# Designing a minibinder for cell wall mannoprotein 1

The target is cell wall mannoprotein 1 from Dothideomycetes.

Target sequence: MHYSLFLLPFIAISQAIPLAPRQDSQALAPQLLEQIRSLNTAVTQLTTAVNNYDGSLFGVLPQGIAVISAEKKVDSLVSKATETAQDSSKFTAPDSKEVVQTLATQIGPIKDSLSALKTKYPAFKRTFTAPIVLKDLKTLKEHTGELIAAVKEKVTAEDAGLLDFGKGILDQAFDDAIGVYS

Starting binder: QLLSGGLVLNYYYEATRLLLEYNKMMDDDDDDDDDDGKEKKRRRRRRLRRRIKELQKEIRRFQ

Computed backbone of the complex, before any changes:
């Protein structure tokens, strides 16, 4: 008698409460994480394109196209990640931590791209393309800030504080590069 | 020589102008798609690619 009664409550609880609840329509953390990982590749490609820019007569068009194309891809992925964050519901605490940690992995690569641009300023100036870089730096700074703000609305309070710290690091790096190109 | 310096500056000027156009073209990829807008964009891209190839040919003659 006692054995059979304990089994019925387990079965009823299992049937009333899904064993694997669905979370796919309310929070978009997996999509955002994939977009952030794609951003890493695009930022690395931007650094490569910038390092290849040598200011030579024969290189200015193909190298300039490569830099512009890479920057636009970074900017497009930033904008897509911003839309995903805006469309998402609030993240769970584990997803919040993973999103913020994954975003933090971009700080180094983004600083590397901005450092490469600062190093290459004489080449961009010599080819009269520095104003193009300046405009696109300002745009990317603005759109990066918008991404951080959108994600901040969906994370825990602790993780929002970490985003503020990361934003401060990136804003200084953008402002340093913008200052060189101004 | 003065002529050589002028030719180099002219090619940099033309290259920068084409890069500015390319940058603008990449910004315009976000439009709301009627078929006429898509075809105008394709024609603009083809014209720009042709102009780029032509300028690259001009530059190669100095090798």
């Amino acid at each position: 008698m006692h054995y059979s009664l304990f089994l019925l409550p387990f079965i009823a609880i299992s049937q009333a409460i899904p064993l694997a609840p669905r979370q796919d329509s309310q929070a978009l953390a997996p999509q955002l994480l994939e977009q952030i990982r794609s951003l890493n590749t695009a930022v690395t490609q931007l650094t490569t394109a910038v390092n290849n820019y040598d200011g030579s007569l024969f290189g200015v068009l193909p190298q300039g196209i490569a830099v512009i194309s890479a920057e636009k891809k970074v900017d497009s992925l930033v904008s897509k990640a911003t839309e995903t964050a805006q469309d998402s519901s609030k993240f769970t605490a584990p997803d919040s931590k993973e999103v913020v940690q994954t975003l933090a992995t971009q700080i180094g690569p983004i600083k590397d791209s901005l450092s490469a641009l600062k190093t290459k300023y004489p080449a961009f100036k010599r080819t009269f393309t520095a104003p193009i870089v300046l405009k696109d730096l300002k745009t990317l700074k603005e759109h990066t800030g918008e991404l951080i703000a959108a994600v901040k609305e969906k994370v825990t309070a602790e993780d929002a504080g970490l985003l503020d710290f990361g934003k401060g690091i990136l804003d200084q790096a953008f402002d340093d590069a913008i200052g060189v190109y101004s | 020589q003065l002529l050589s310096g002028g030719l180099v500056l002219n090619y940099y000027y033309e290259a920068t102008r084409l890069l500015l156009e390319y940058n603008k073209m990449m910004d315009d990829d976000d439009d709301d798609d009627d078929d006429d807008g898509k075809e105008k964009k394709r024609r603009r891209r083809r014209r720009l690619r042709r102009r780029i190839k032509e300028l690259q040919k001009e530059i190669r003659r100095f090798q």

All structures here are computer models, and all effects on binding are predicted from them rather than measured.

## 1. Positions 20 and 23

Would changing the binder's Leu20 to Phe and Asn23 to Ile alter predicted binding? Yes, it becomes far weaker. In the parent, both first-helix residues touch target Ile132, and Asn23 also meets Ile68 and hydrogen-bonds to Lys72 and Asp136. Isoleucine cannot make those bonds, which may matter, but the variant has no reliable pose to inspect.

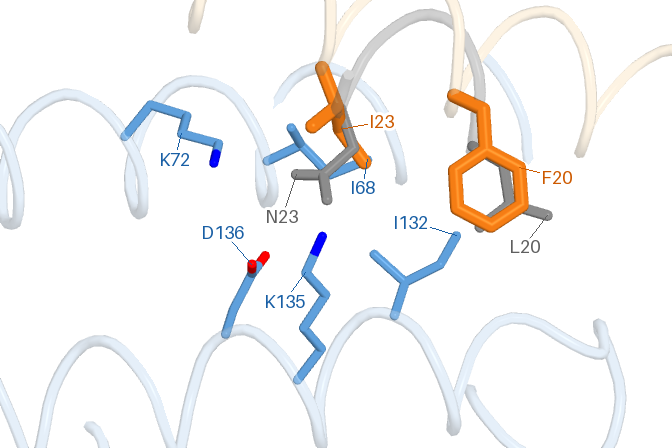
Asn23 to Ile and Leu20 to Phe near target Lys72, Ile132 and Asp136, with old side chains gray, new ones orange and target residues blue. The close-ups each come from a single predicted structure, whose polar contacts are dashed; some don't hold up in repeat predictions, and the text doesn't count them.

## 2. Positions 22 and 27

Would Tyr22 to Ser and Asp27 to Tyr make the binder better? Probably not; it looks much worse, with an uncertain placement. Tyr22 rests on target Ile65 and Ile68 and hydrogen-bonds to Ser69, while Asp27 pairs with target Lys72 and Lys135. Losing either bulk or charge could be responsible.

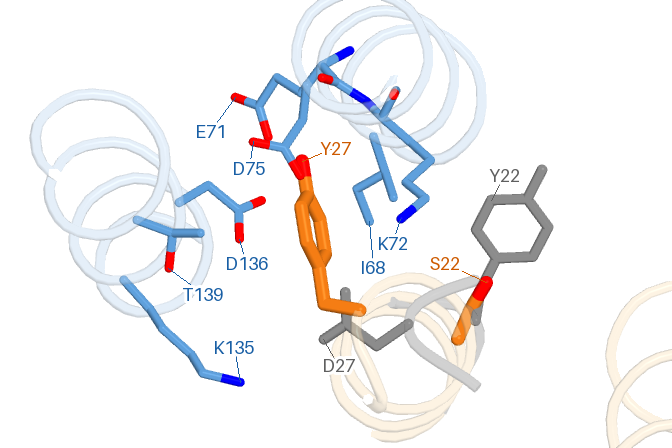
Asp27 to Tyr and Tyr22 to Ser near target Ile68, Lys72 and Lys135.

## 3. Positions 8, 15, 23 and 62

Is a variant with Val8 to Leu, Ala15 to Ile, Asn23 to Lys and Phe62 to Trp a stronger binder? No, it is predicted to be weaker. Lys23 pairs with target Asp136 but gives up Lys72 and Ile132, and the binder's Asp27 loses its bridge to target Lys135. A positive charge may sit poorly among these lysines. Ile15 adds contact with target Val60, while positions 8 and 62 contribute little.

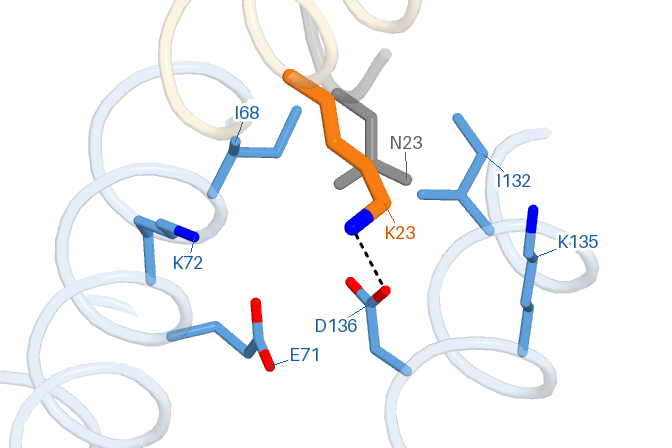
Asn23 to Lys near target Lys72, Lys135 and Asp136.

## 4. Positions 33 and 59

What is the expected effect of Asp33 to Gly and Ile59 to Gly? Essentially none. Loop position 33 has no lasting target contact either way. Ile59, on the second helix, lies against target Leu57 and Phe58, whereas glycine only grazes Phe58. The contacts do not explain why this loss is tolerated.

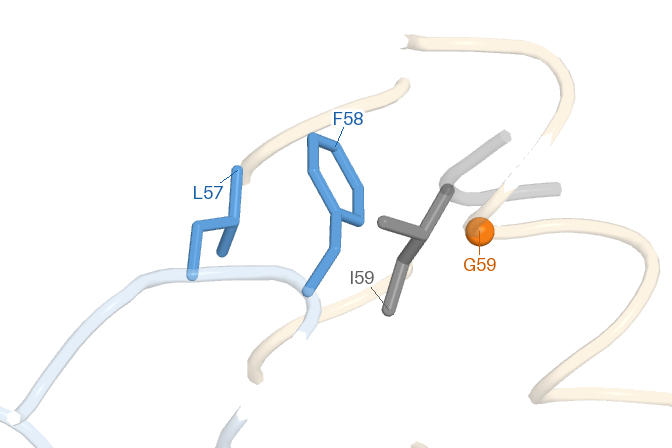
Ile59 to Gly beside target Leu57 and Phe58.

## 5. Positions 3 and 12

Does predicted binding rise after Leu3 to Met and Tyr12 to Leu? Yes, and this variant becomes the parent. Tyr12 spreads over target Ser56, Leu57, Val60, Thr127 and Phe128, hydrogen-bonding to the Leu57 backbone. Leucine keeps just Leu57 and Phe128, and Met3 newly brushes Leu57. A compact hydrophobic side chain may fit position 12 better, though either change could supply the gain.

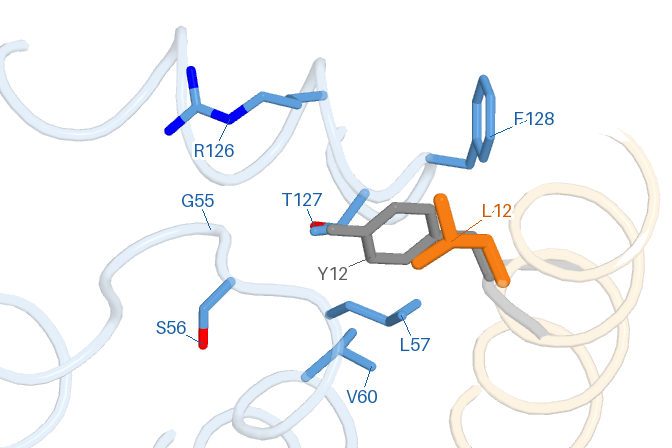
Tyr12 to Leu near target Leu57, Val60 and Phe128.

## 6. Positions 9, 12, 22 and 23

Would Leu9 to Phe, Leu12 to Phe, Tyr22 to Ser and Asn23 to Tyr shift predicted binding? Yes, sharply downward, leaving no trustworthy pose. Both leucines touch target Phe128, where added rings might crowd each other. Ser22 again removes bulk beside target Ile65 and Ile68, and Tyr23 replaces a small hydrogen-bonding group with a large one.

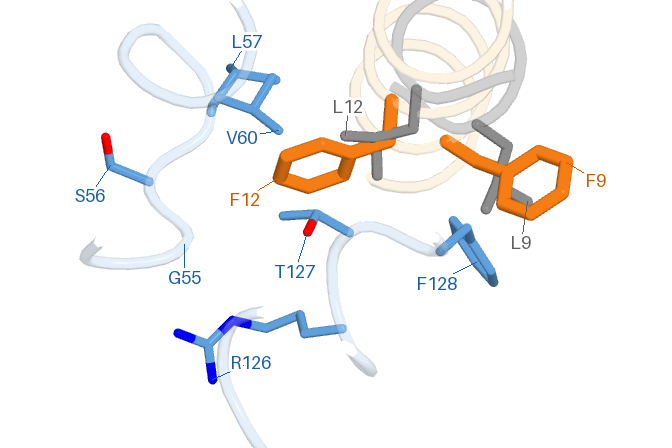
Leu12 to Phe and Leu9 to Phe near target Leu57 and Phe128.

## 7. Positions 8, 23, 59 and 63

Would Val8 to Phe, Asn23 to Trp, Ile59 to Met and Gln63 to Phe improve the binder? Probably not; it looks far worse and cannot be placed reliably. The parent's residues 8, 59 and 63 cover target Leu57 and Phe58. Any change could be at fault, but this is another bulky replacement for Asn23 beside target Lys72 and Asp136.

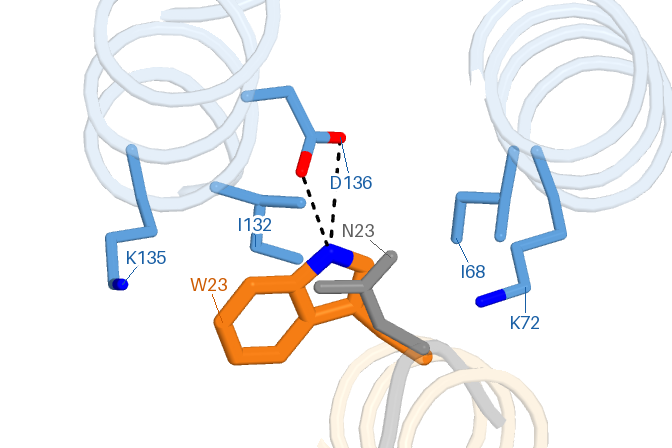
Asn23 to Trp near target Ile68, Lys72 and Asp136.

## 8. Positions 20, 23, 26 and 62

Does a variant with Leu20 to Ala, Asn23 to Asp, Met26 to Leu and Phe62 to Tyr bind more strongly? Yes, by prediction, and all four changes carry forward. Asp23 retains target Ile68 and Ile132 and forms salt bridges with Lys72 and Lys135, plausibly outweighing repulsion from nearby Glu71 and Asp136. Ala20 still touches target Ile132, Leu26 still meets Lys72, and Tyr62 still only skims Phe58. The bridges are a likely explanation, but are not tested alone.

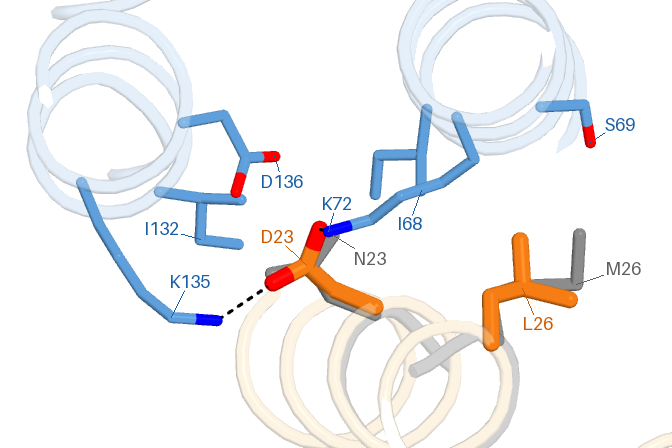
Asn23 to Asp and Met26 to Leu near target Lys72, Lys135 and Asp136.

## 9. Positions 8, 12, 16 and 22

What should we expect from Val8 to Ile, Leu12 to Asn, Thr16 to Ile and Tyr22 to Trp? Much weaker predicted binding. Polar Asn12 loses target Thr127 and Phe128 and hardly reaches Leu57, while Ile16 drops a hydrogen bond to the Thr127 backbone. Ile8 and Trp22 preserve their contacts, but the binder's Leu9 and Ala20 leave target Phe128 and Ile132. Lost hydrophobic packing may be the main cost.

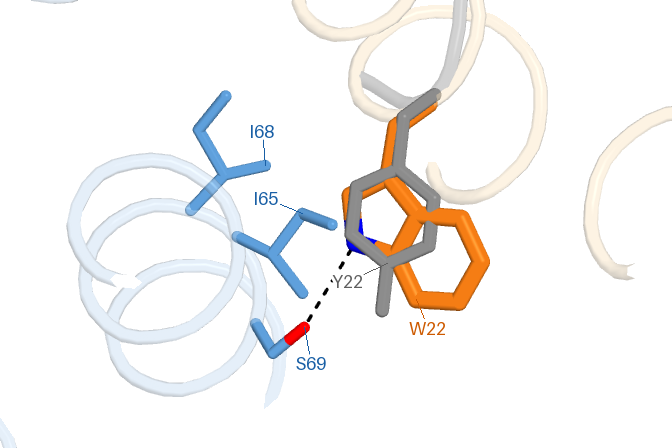
Tyr22 to Trp beside target Ile65, Ile68 and Ser69.

## 10. Positions 8 and 41

Does predicted binding rise with Val8 to Glu and Lys41 to Ile? No, it falls steeply, and no dependable pose emerges. Val8 lies against target Leu57, while Lys41 has no stable target contact. Putting a charge against that leucine is the likelier problem.

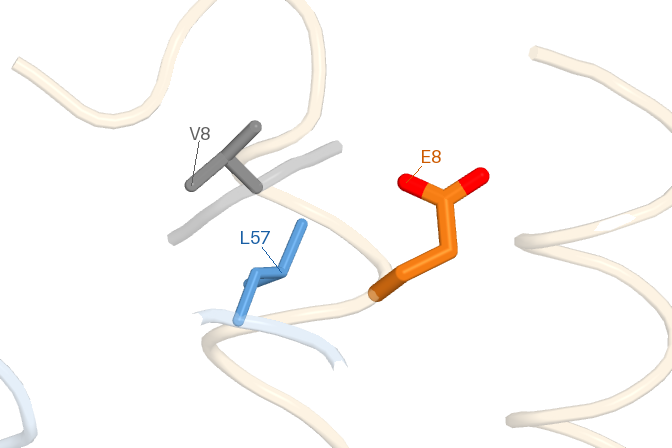
Val8 to Glu beside target Leu57, with the variant laid onto the parent's pose.

## 11. Positions 16 and 22

Would Thr16 to Ser and Tyr22 to Leu make any difference? Yes, predicted binding strengthens, giving a new parent. Ser16 keeps target Phe128 and Leu22 keeps Ile65 and Ile68, but the hydrogen bonds to the Thr127 backbone and Ser69 disappear. Those bonds seem dispensable, although the contacts do not explain the gain.

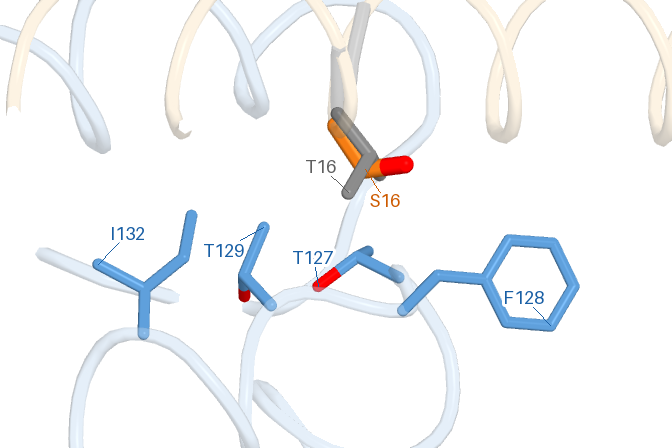
Thr16 to Ser near target Thr127 and Phe128.

## 12. Positions 12, 19, 62 and 63

Would Leu12 to Tyr, Leu19 to Phe, Tyr62 to Trp and Gln63 to Tyr make a better binder? Probably not; it looks worse. Tyr12 adds a hydrogen bond to the backbone of target Gly55, Tyr63 keeps Phe58, and Trp62 drifts out of contact. Phe19 trades target Ile65 for Thr129, and the binder's Asp23 loses target Ile68. The rings may disturb the fit along the target helix.

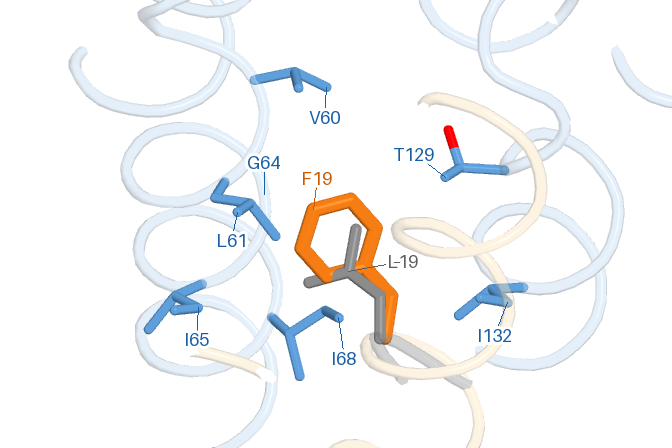
Leu19 to Phe among target Val60, Leu61, Gly64, Ile65 and Ile68.

## 13. Positions 56 and 60

Is the binder stronger with Gln56 to Glu and Arg60 to Ala? No, it is predicted to be equivalent, so the parent stays. Glu56 leans on target Leu61 as glutamine does, and position 60 has no persistent target contact either way.

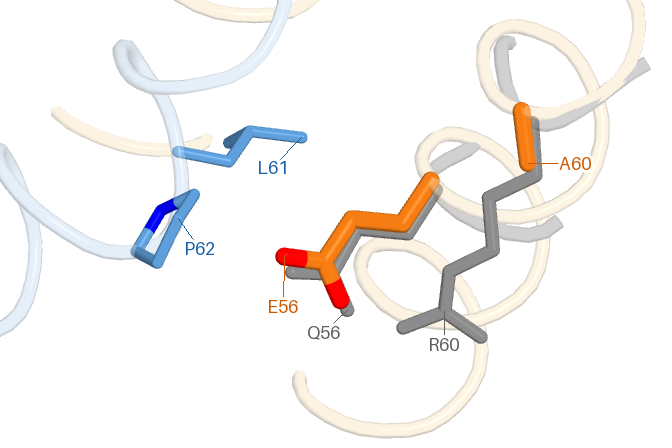
Gln56 to Glu and Arg60 to Ala near target Leu61 and Pro62.

## 14. Positions 15, 22, 59 and 63

What is the expected effect of Ala15 to Val, Leu22 to Ile, Ile59 to Val and Gln63 to Lys? A large drop in binding. On the target, Ile22 loses Ile68, Val59 loses Leu57, and Lys63 leaves Phe58. Val15 gains target Val60 while the binder's Leu12 and Leu19 lose it, suggesting that extra bulk here props the surfaces apart.

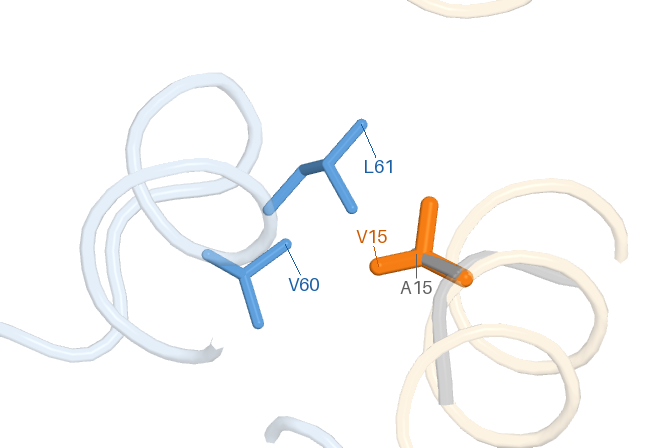
Ala15 to Val beside target Val60 and Leu61.

## 15. Positions 30 and 59

Does predicted binding rise after Asp30 to Met and Ile59 to Gly? No, it falls. Loop position 30 stays out of steady contact, and Gly59 again gives up target Leu57 and most contact with Phe58, though the binder's Tyr62 now reaches Leu57. Glycine was tolerated in variant 4, so the different parent or Met30 may account for the drop.

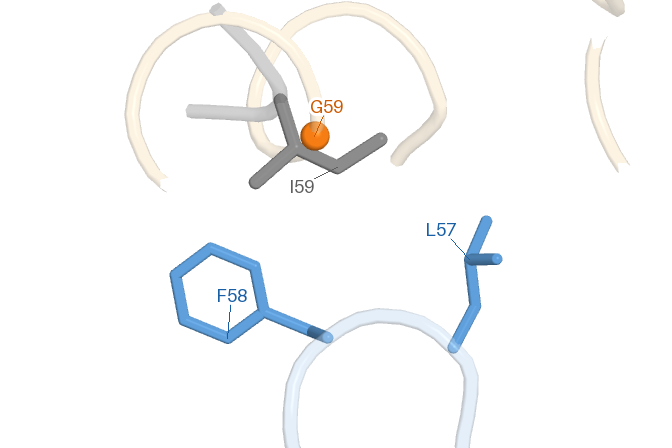
Ile59 to Gly next to target Leu57 and Phe58.

## What the predictions favor

Variant 11, which includes the changes from variants 5 and 8, is the best design and is predicted to bind far better than the start.

Final binder: QLMSGGLVLNYLYEASRLLAELDKMLDDDDDDDDDDGKEKKRRRRRRLRRRIKELQKEIRRYQ

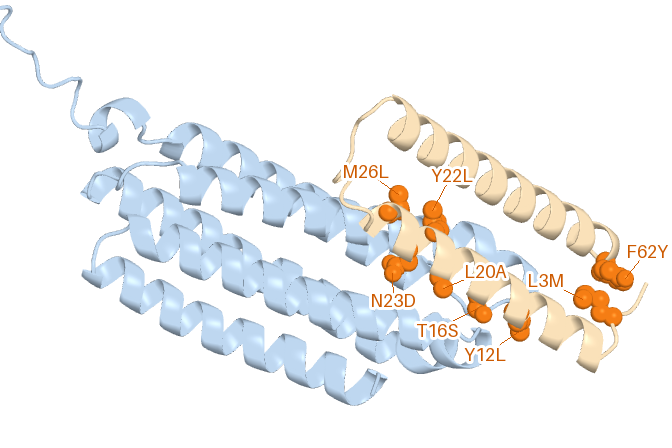
The final complex, with the target pale blue, the binder pale orange and side chains that differ from the start as orange spheres.

Since changes came in groups, each preference is an inference. The predictions favor moderate-sized hydrophobic residues along the first helix: Val8, Leu9 and Leu12 against target Leu57 and Phe128, then Leu19 and Leu22 against the stretch from Val60 to Ile68. Small residues suit binder positions 15, 16 and 20. From the second helix, Ile52, Leu55 and Ile59 add cover for target Ile65, Leu61, Leu57 and Phe58.

Target Lys72 and Lys135 appear to want negative partners, supplied by the binder's Asp23 and Asp27. The predictions disfavor bulky or positive residues at 23, a charge at 8, asparagine at 12, serine at 22, added bulk at 15, and aromatic rings at 12 and 19.